Tuning a nanobody against ribonucleotide reductase

The starting design is a 116-residue nanobody that sits across a largely helical patch on the alpha subunit of ribonucleotide-diphosphate reductase from Haemophilus influenzae. The target chain used here may be just one domain of that subunit. Every structure and binding outcome below is computed, not measured.

Target sequence: MNKSLMVTKRDGTQEQINLDKIHRVITWAAEGLDNVSVSQVELRSHIQFYEGIRTSDIHETIIKAAADLISKDSPDYQYLAARLAIFHLRKKAYGHFDPLVYTITSKN

Starting nanobody: QVQLVESGGGLVQPRGSLRLSCAASGFTFSIYSMSWYRQAPGKEREMVSTIILLVDITNYSDSVKGRFTISRDNAKNTVYLHMNSLKPEDTAVYYCNAYTSEGKPWGQGTQVTVSS

Here is the predicted structure of the unmutated complex.
């Protein structure tokens, strides 16, 4: 459904939405957490995407989706949301950040 | 390390209001999010509210939504829980918890009692 969406990058240029990249970021953020679902975060966030959405708004929507799933039965979503927020901050600082590459090289 | 100290608990009448404080010290720049939990007698500790500090996104459990507000004062490294329209079922020890780069420390807790 949303695979054809165009997104607006920080420099003002447009590109097609990369759902695989979004999936990898959420999967990274969910690593090692209990009782969280990458698919649930994707479902809650993807239905809110629209033509021309800015990449910063995509990140904010995904963070909010994860935070909305925080509950007494699934409190680890707070860590998922926080990790997504850290990723967003680091992407603003560096421009291009791939958490899979960064994680591998940092050995943390 | 990050240390957390809660304060502001006490005895309050139903429909009353109370403000809890959680003061953070130590490596406070390492704090990503802060949460309030509570534990009533005979019950498990349950999440009440969370704030994701980097983006100011807040979350509330269904039982407190619309009545409680989480907020922060960065200059004081303090997070607040503003509790309004209090009910006897809000009676619990309230705990502050932080998610940091080095761990997930807990405060000692502050008792809130809502008398009927």
């Amino acid at each position: 459904m949303n695979k054809s969406l165009m997104v607006t990058k920080r420099d003002g240029t447009q590109e097609q939405i990369n759902l695989d990249k979004i999936h990898r970021v959420i999967t990274w953020a969910a690593e090692g957490l209990d009782n969280v679902s990458v698919s649930q975060v994707e479902l809650r966030s993807h239905i809110q995407f629209y033509e021309g959405i800015r990449t910063s708004d995509i990140h904010e929507t995904i963070i909010k989706a994860a935070a909305d799933l925080i509950s007494k039965d699934s409190p680890d979503y707070q860590y998922l949301a926080a990790r997504l927020a850290i990723f967003h901050l680091r992407k603003k600082a560096y421009g291009h950040f791939d958490p899979l590459v960064y994680t591998i090289t940092s050995k943390n | 390390q990050v240390q957390l100290v809660e304060s502001g608990g006490g005895l309050v009448q139903p429909r009353g209001s109370l403000r809890l404080s959680c003061a953070a010290s130590g490596f406070t720049f390492s704090i990503y999010s802060m949460s309030w939990y509570r534990q009533a007698p005979g019950k498990e500790r349950e999440m009440v509210s969370t704030i994701i500090l980097l983006v100011d996104i807040t979350n509330y459990s269904d039982s407190v939504k619309g009545r409680f507000t989480i907020s922060r004062d960065n200059a004081k490294n303090t997070v607040y829980l503003h509790m309004n329209s209090l009910k006897p079922e809000d009676t619990a020890v309230y705990y502050c918890n932080a998610y940091t780069s080095e761990g997930k420390p807990w405060g000692q807790g502050t008792q809130v009692t809502v008398s009927s």

Residues are numbered sequentially along each chain, without an antibody scheme. All three of the nanobody's binding loops, the CDRs, reach the target. In CDR1, Y32 rests on target I86 and S35 hydrogen-bonds to target Q78. CDR2 spreads I52, L54, V55, I57 and N59 over a mostly nonpolar surface, while Y99 and K104 of CDR3 meet target Y79. The framework takes part too: Y37 hydrogen-bonds to target Q78, E46 forms a salt bridge with target K72, and M47 lies against target I70 and P75. Each candidate is made from the current lead, initially this design, and compared with it.

1. What does L54->V do in CDR2? The swap is predicted to be neutral, so the current lead stays. Leucine reaches target A85, I86 and L89, whereas the shorter valine keeps only A85. Binder T50 meanwhile gains a contact with target Q78, which may offset the loss.

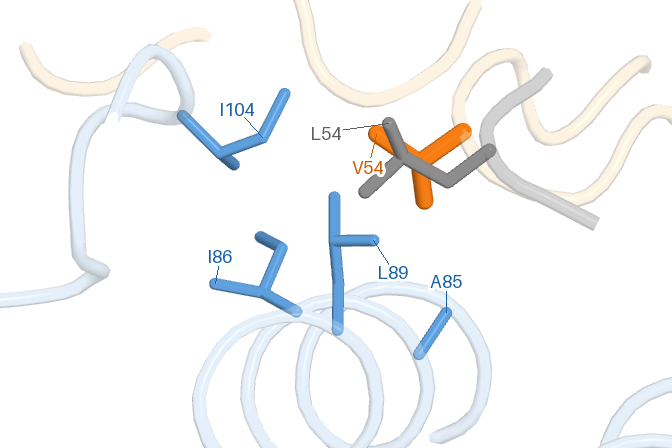
L54->V beside target A85, I86 and L89, with the old side chain in gray, the new one in orange and target residues in blue. Here and below, any dashes link polar atoms that lie close in one sampled model; the text counts only contacts that most of the models share.

2. How does Y32->D in CDR1 fare together with I52->S in CDR2? This candidate ranks far lower and is dropped. In the current lead, the tyrosine covers target I86 and the isoleucine meets target A81; the variant has no reliable placement. Small polar side chains probably suit these nonpolar partners poorly, though the pair cannot show which swap matters more.

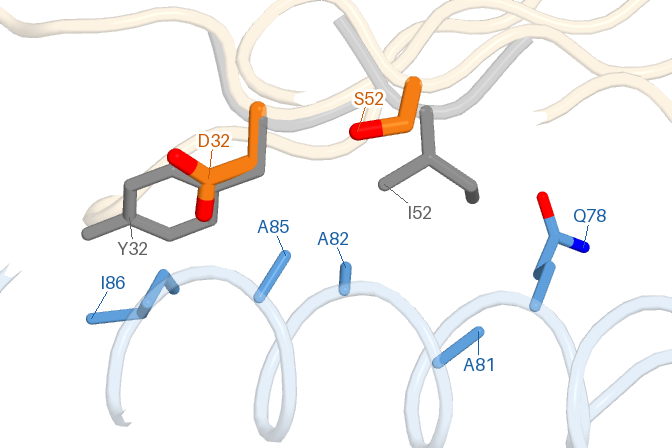
Y32->D and I52->S, overlaid on the earlier pose, near target A81, A82, A85 and I86.

3. What about Y99->P in CDR3? It is predicted to impair binding severely, and no dependable pose emerges. The tyrosine lies against target Y79 and A82 and hydrogen-bonds to target R83. Proline has neither the aromatic ring nor the hydroxyl, and it restricts the backbone, so lost contacts and an altered loop are both plausible causes.

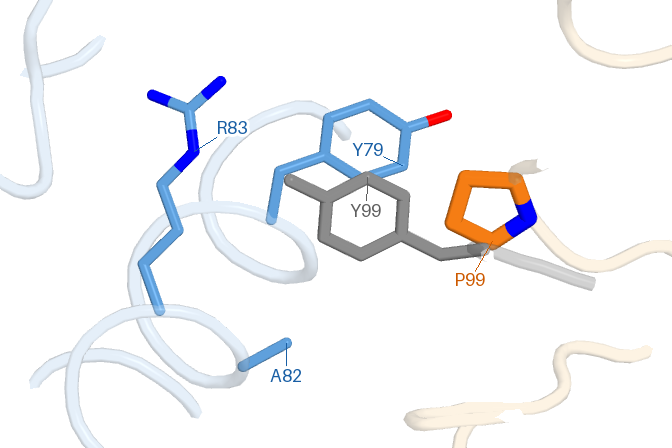
Y99->P, overlaid on the earlier pose, with target Y79, A82 and R83.

4. And Y99->F at the same position? This one ranks about level with the current lead and is not adopted. Phenylalanine gives up the hydrogen bond to target R83 but still meets Y79 and A82. The pose shifts, and binder I52 picks up target Q78. Set beside the proline result, this suggests that the ring matters more than its hydroxyl.

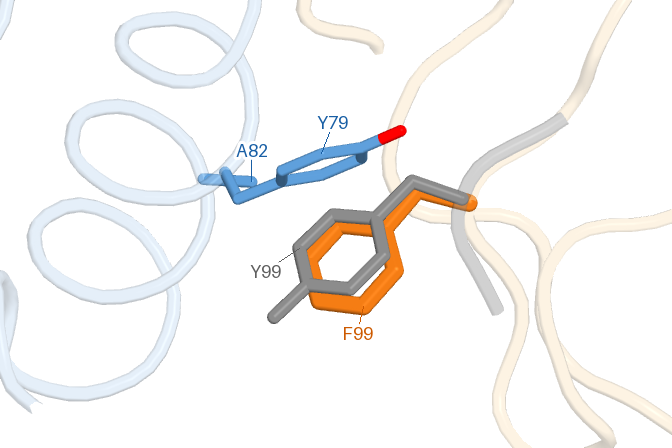
Y99->F with target Y79 and A82, the old binder overlaid on the new pose.

5. What happens with S35->R in CDR1 plus N59->D in CDR2? The pair is predicted to be strongly deleterious, leaving the binding position uncertain. Before the swaps, S35 hydrogen-bonds to target Q78, while N59 bonds to the backbone of target A67 and touches I70. Arginine may be too large for the serine's space, and aspartate cannot donate a hydrogen bond as asparagine does. Either could be responsible.

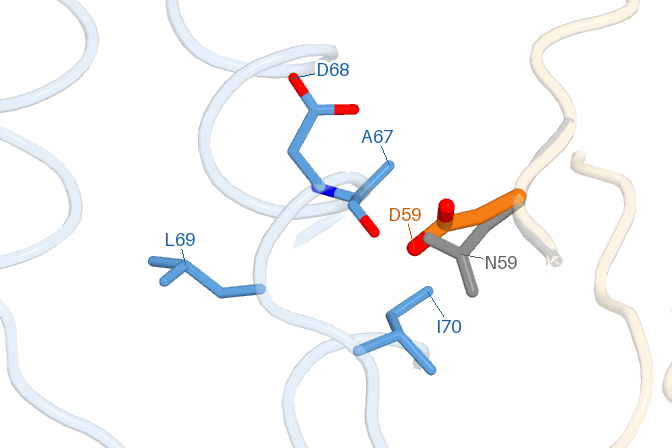
N59->D, overlaid on the earlier pose, beside target A67, D68, L69 and I70.

6. What does Y32->D do by itself? It ranks far lower, again without a trustworthy pose. This swap alone is therefore enough for a drop like that of candidate 2, and the effect of I52->S stays unknown. A likely reason is that target I86 loses an aromatic partner and faces a charged group that prefers water.

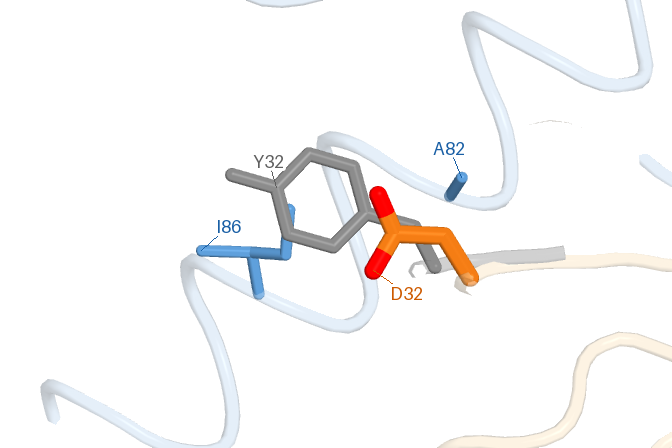
Y32->D next to target A82 and I86.

7. How does L54->V combine with K104->P in CDR3? Together they are predicted to impair binding. Valine now touches only target L89, and position 104 leaves target Y79 for N108. Binder Y32 and Y99 gain contacts with target T105, while M47 loses target P75. Since L54->V alone is neutral, suspicion falls on the proline or on the combination.

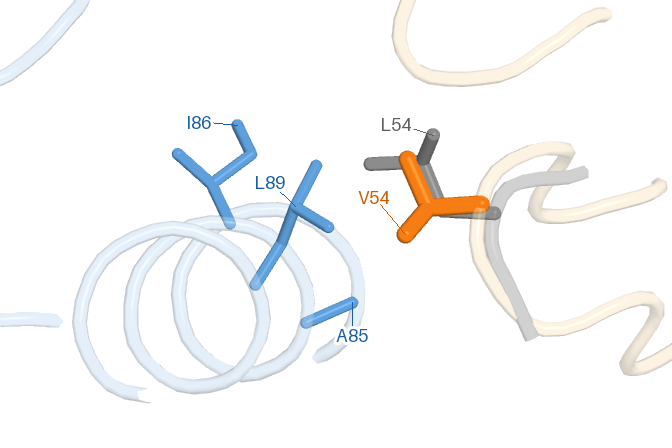
L54->V among target A85, I86 and L89.

8. What comes of two CDR2 swaps, I57->F and N59->S? Predicted binding is essentially unchanged, and neither is kept. Phenylalanine extends the isoleucine's contact with target K64 to I63 and A67. Serine still touches target I70 and hydrogen-bonds to its backbone instead of that of A67. Elsewhere, binder I52 gains target Q78 and V55 loses target A85, so gains and losses may cancel.

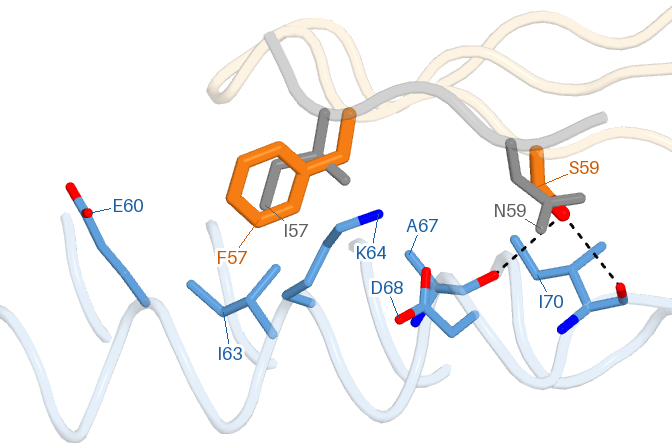
I57->F and N59->S with target I63, K64, A67 and I70.

9. Where do S33->T in CDR1 and S101->A in CDR3 leave the design? It ranks higher and becomes the current lead, carrying both swaps forward. Serine 33 only grazes target Q78, and threonine, with its extra methyl group, grazes A82 as well. Position 101 has no stable target contact in either form, and binder M47 loses target P75. These contacts do not explain the gain, and neither swap can be credited alone.

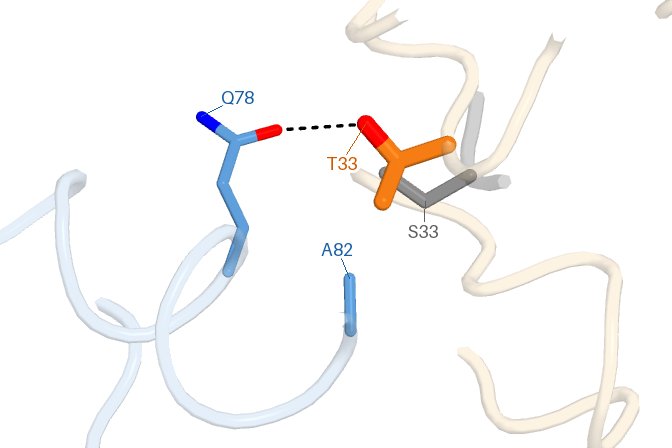
S33->T near target Q78 and A82.

10. What is the effect of L54->I with K104->R? These swaps are predicted to impair binding greatly. Isoleucine only skims target A85, I86 and L89, where leucine sits snugly. Arginine keeps target Y79 but brings its positive charge near target R83, and binder M47 loses target I70. Looser packing and charge repulsion could both contribute, conservative as the swaps look.

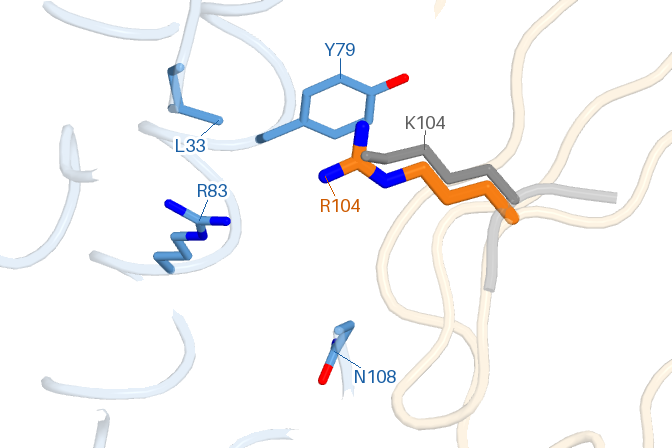
K104->R with target L33, Y79, R83 and N108.

11. How does CDR1 respond to S35->E? The candidate ranks far below the current lead and cannot be placed with confidence. Serine offers target Q78 a hydrogen bond from a very short side chain. Glutamate can hydrogen-bond too, but it is longer and charged. As with the arginine of candidate 5, the site may have little tolerance for bulk or charge.

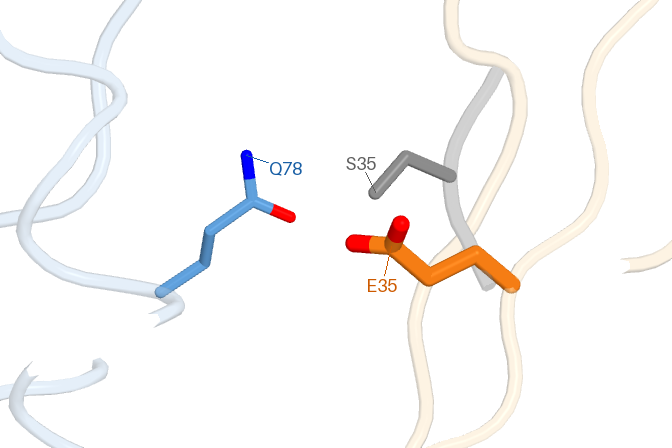
S35->E beside target Q78.

12. What if T33->P in CDR1 comes with E102->P in CDR3? The combination is predicted to be highly deleterious, with no settled pose. The original residues make only glancing contacts, T33 with target Q78 and A82, and E102 with target N108. With so little direct contact to lose, the cause may be proline reshaping one loop or both.

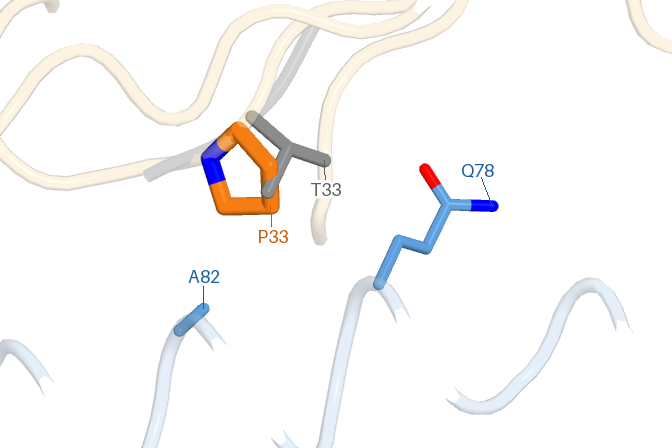
T33->P near target Q78 and A82.

13. How do I52->P and L54->V behave together in CDR2? They rank far lower, and the model finds no convincing arrangement. In the current lead, I52 brushes target A67, I70, A81 and A82, while L54 lies on target A85, I86 and L89. Valine alone is neutral in the starting design, so the likelier cause is proline, which removes a backbone hydrogen-bond donor and may distort the loop.

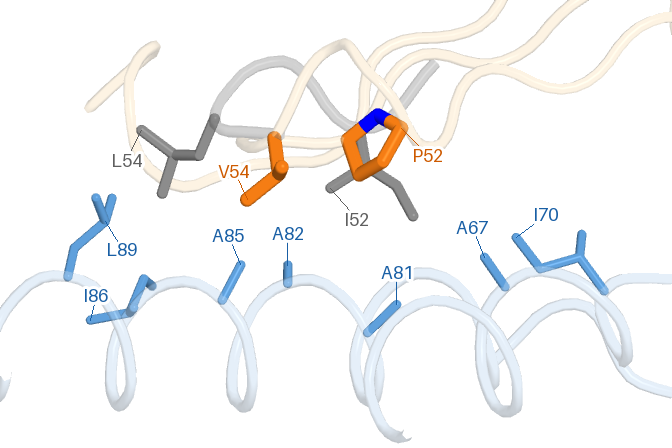
I52->P and L54->V with target A67, I70, A81, A82, A85, I86 and L89.

14. What does T100->G do in CDR3? It is predicted to impair binding sharply. The threonine has no lasting contact with the target and the variant has no reliable pose, so contacts offer no explanation. One possibility is that flexible glycine loosens the loop that presents binder Y99 and K104.

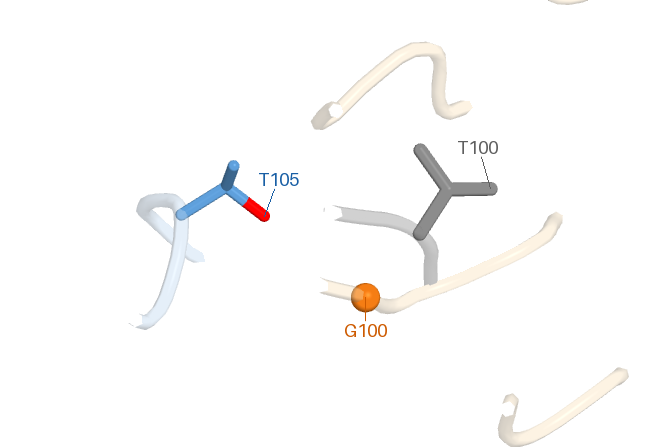
T100->G with target T105.

15. What follows from the charge reversal K104->D? The swap is predicted to be deleterious. Lysine lies along target Y79, whereas aspartate turns to target N108, touching it and hydrogen-bonding to its backbone. Binder M47 regains target P75. As with proline here, trading Y79 for N108 appears to be a poor exchange.

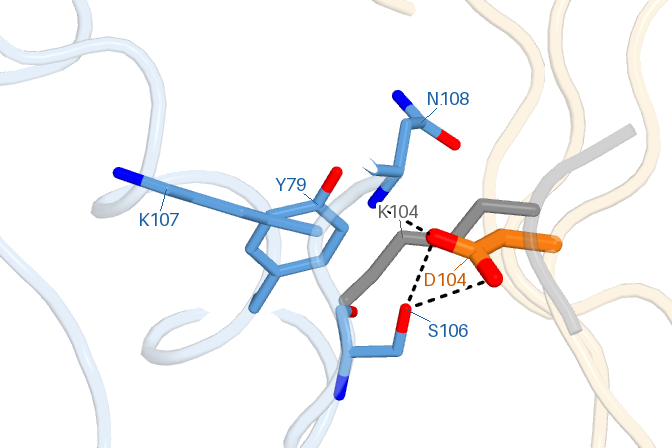
K104->D with target Y79, S106, K107 and N108.

16. How does T58->I in CDR2 compare? It is predicted to improve binding and joins the current lead. Neither threonine nor isoleucine holds a contact with the target, but neighbouring binder I57 now rests on target A67. The benefit may be indirect, through the way this stretch of the nanobody sits.

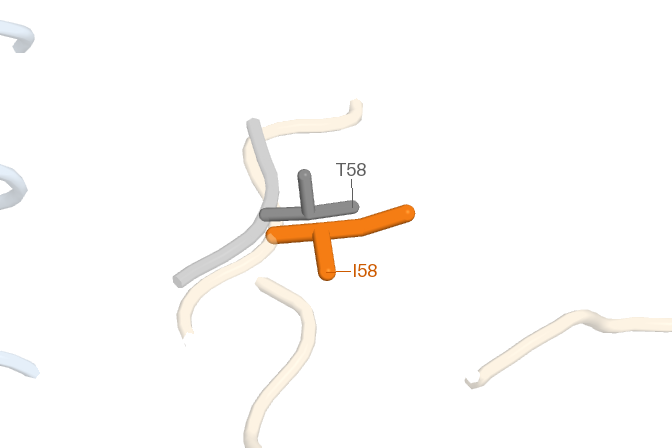
T58->I, with no target residue close enough to be drawn.

17. What about T50->L, also in CDR2? This candidate ranks far lower. Threonine sits against target I70 and hydrogen-bonds to Q78, while leucine hardly reaches either. Binder T33 and S35 also lose their hydrogen bonds to target Q78, and E46 loses its salt bridge to target K72. New contacts from binder I52 and I57 to target A81 and I63, respectively, do not make up for it. Leucine's shape may unsettle the fit around Q78.

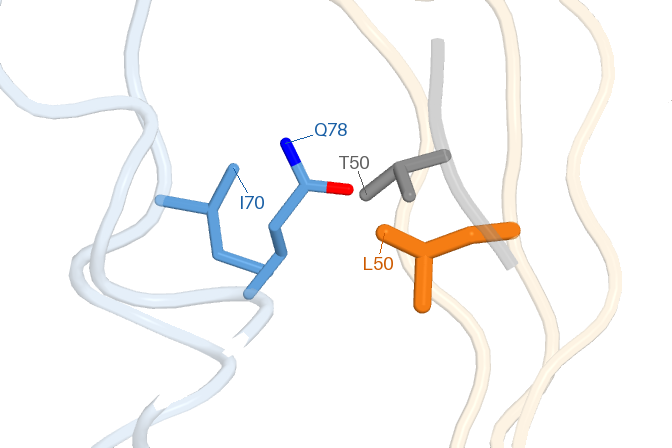
T50->L beside target I70 and Q78.

18. What happens when I52->L accompanies K104->N? The pair ranks lower and is set aside. Position 52 moves from target A82 to A81, and binder V55 loses target A85. Asparagine stays against target Y79 and even adds a hydrogen bond to it. The cost could lie in rearranged CDR2 packing or in losing lysine's length and charge.

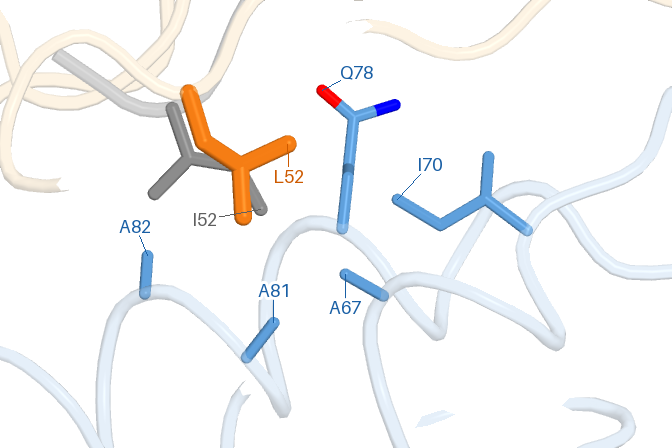
I52->L with target A67, I70, Q78, A81 and A82.

19. How does F29->S in CDR1 fare with T50->I in CDR2? The pair is predicted to be beneficial, and both swaps are kept. Position 29 makes no persistent target contact before or after. Isoleucine 50 rests against target Q78, giving up threonine's hydrogen bond and its contact with I70. The pose shifts: binder S35 loses its bond to target Q78, M47 leaves target I70, and V55 leaves target A85. Isoleucine branches next to the backbone, as threonine does and leucine does not, which may help it fit. Still, the contacts do not readily explain the gain, and neither swap is tested alone.

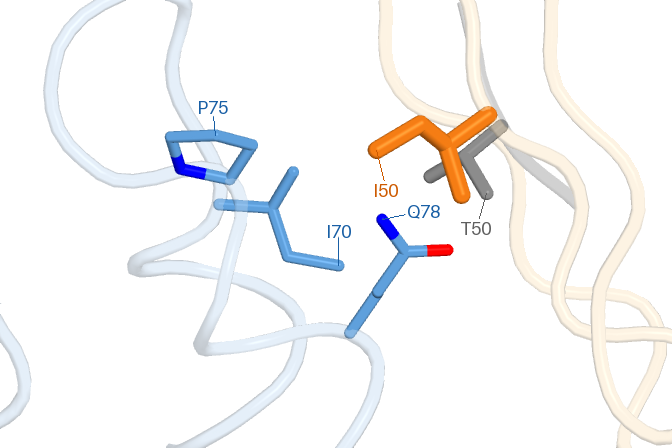
T50->I with target I70, P75 and Q78.

Candidate 19 is the best design overall. It carries F29->S, S33->T, T50->I, T58->I and S101->A, ranks far higher than the start, and has a confidently predicted interface.

Final nanobody: QVQLVESGGGLVQPRGSLRLSCAASGFTSSIYTMSWYRQAPGKEREMVSIIILLVDIINYSDSVKGRFTISRDNAKNTVYLHMNSLKPEDTAVYYCNAYTAEGKPWGQGTQVTVSS

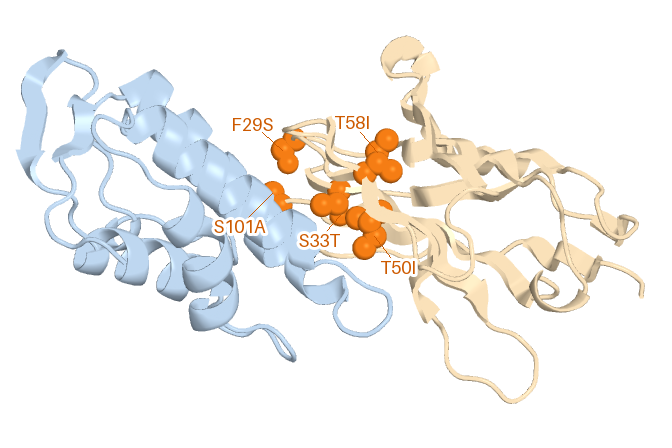
The whole final complex, with the target in pale blue, the binder in pale orange and the side chains that differ from the start as orange spheres.

The predictions favor a binder that covers this target's helices with well-fitted nonpolar side chains. That means Y32 on target I86, L54 on target A85 and I86, I57 on target A67, and an aromatic ring at 99 against target Y79 and A82. Phenylalanine serves about as well as tyrosine at 99, and valine alone is tolerated at 54. Lysine is the favored residue at 104, alongside target Y79: every candidate that replaces it ranks lower, though only aspartate is tested alone.

The polar centre of the site is target Q78, which in the final model hydrogen-bonds to binder T33 and Y37 and touches I50. Around it, the predictions favor a small, uncharged residue at 35, and threonine or isoleucine over leucine at 50. Toward the target's loop, binder N59 bonds to the backbone of target A67 and touches I70, E46 pairs with target K72, and M47 rests on target S71, K72 and P75.

The predictions disfavor aspartate at binder positions 32 and 104, long charged residues at 35, and glycine at 100. Every candidate that adds a proline to a CDR also ranks lower, although most carry a second swap. Positions with no direct target contact deserve attention too, since isoleucine at 58 improves predicted binding from outside the interface.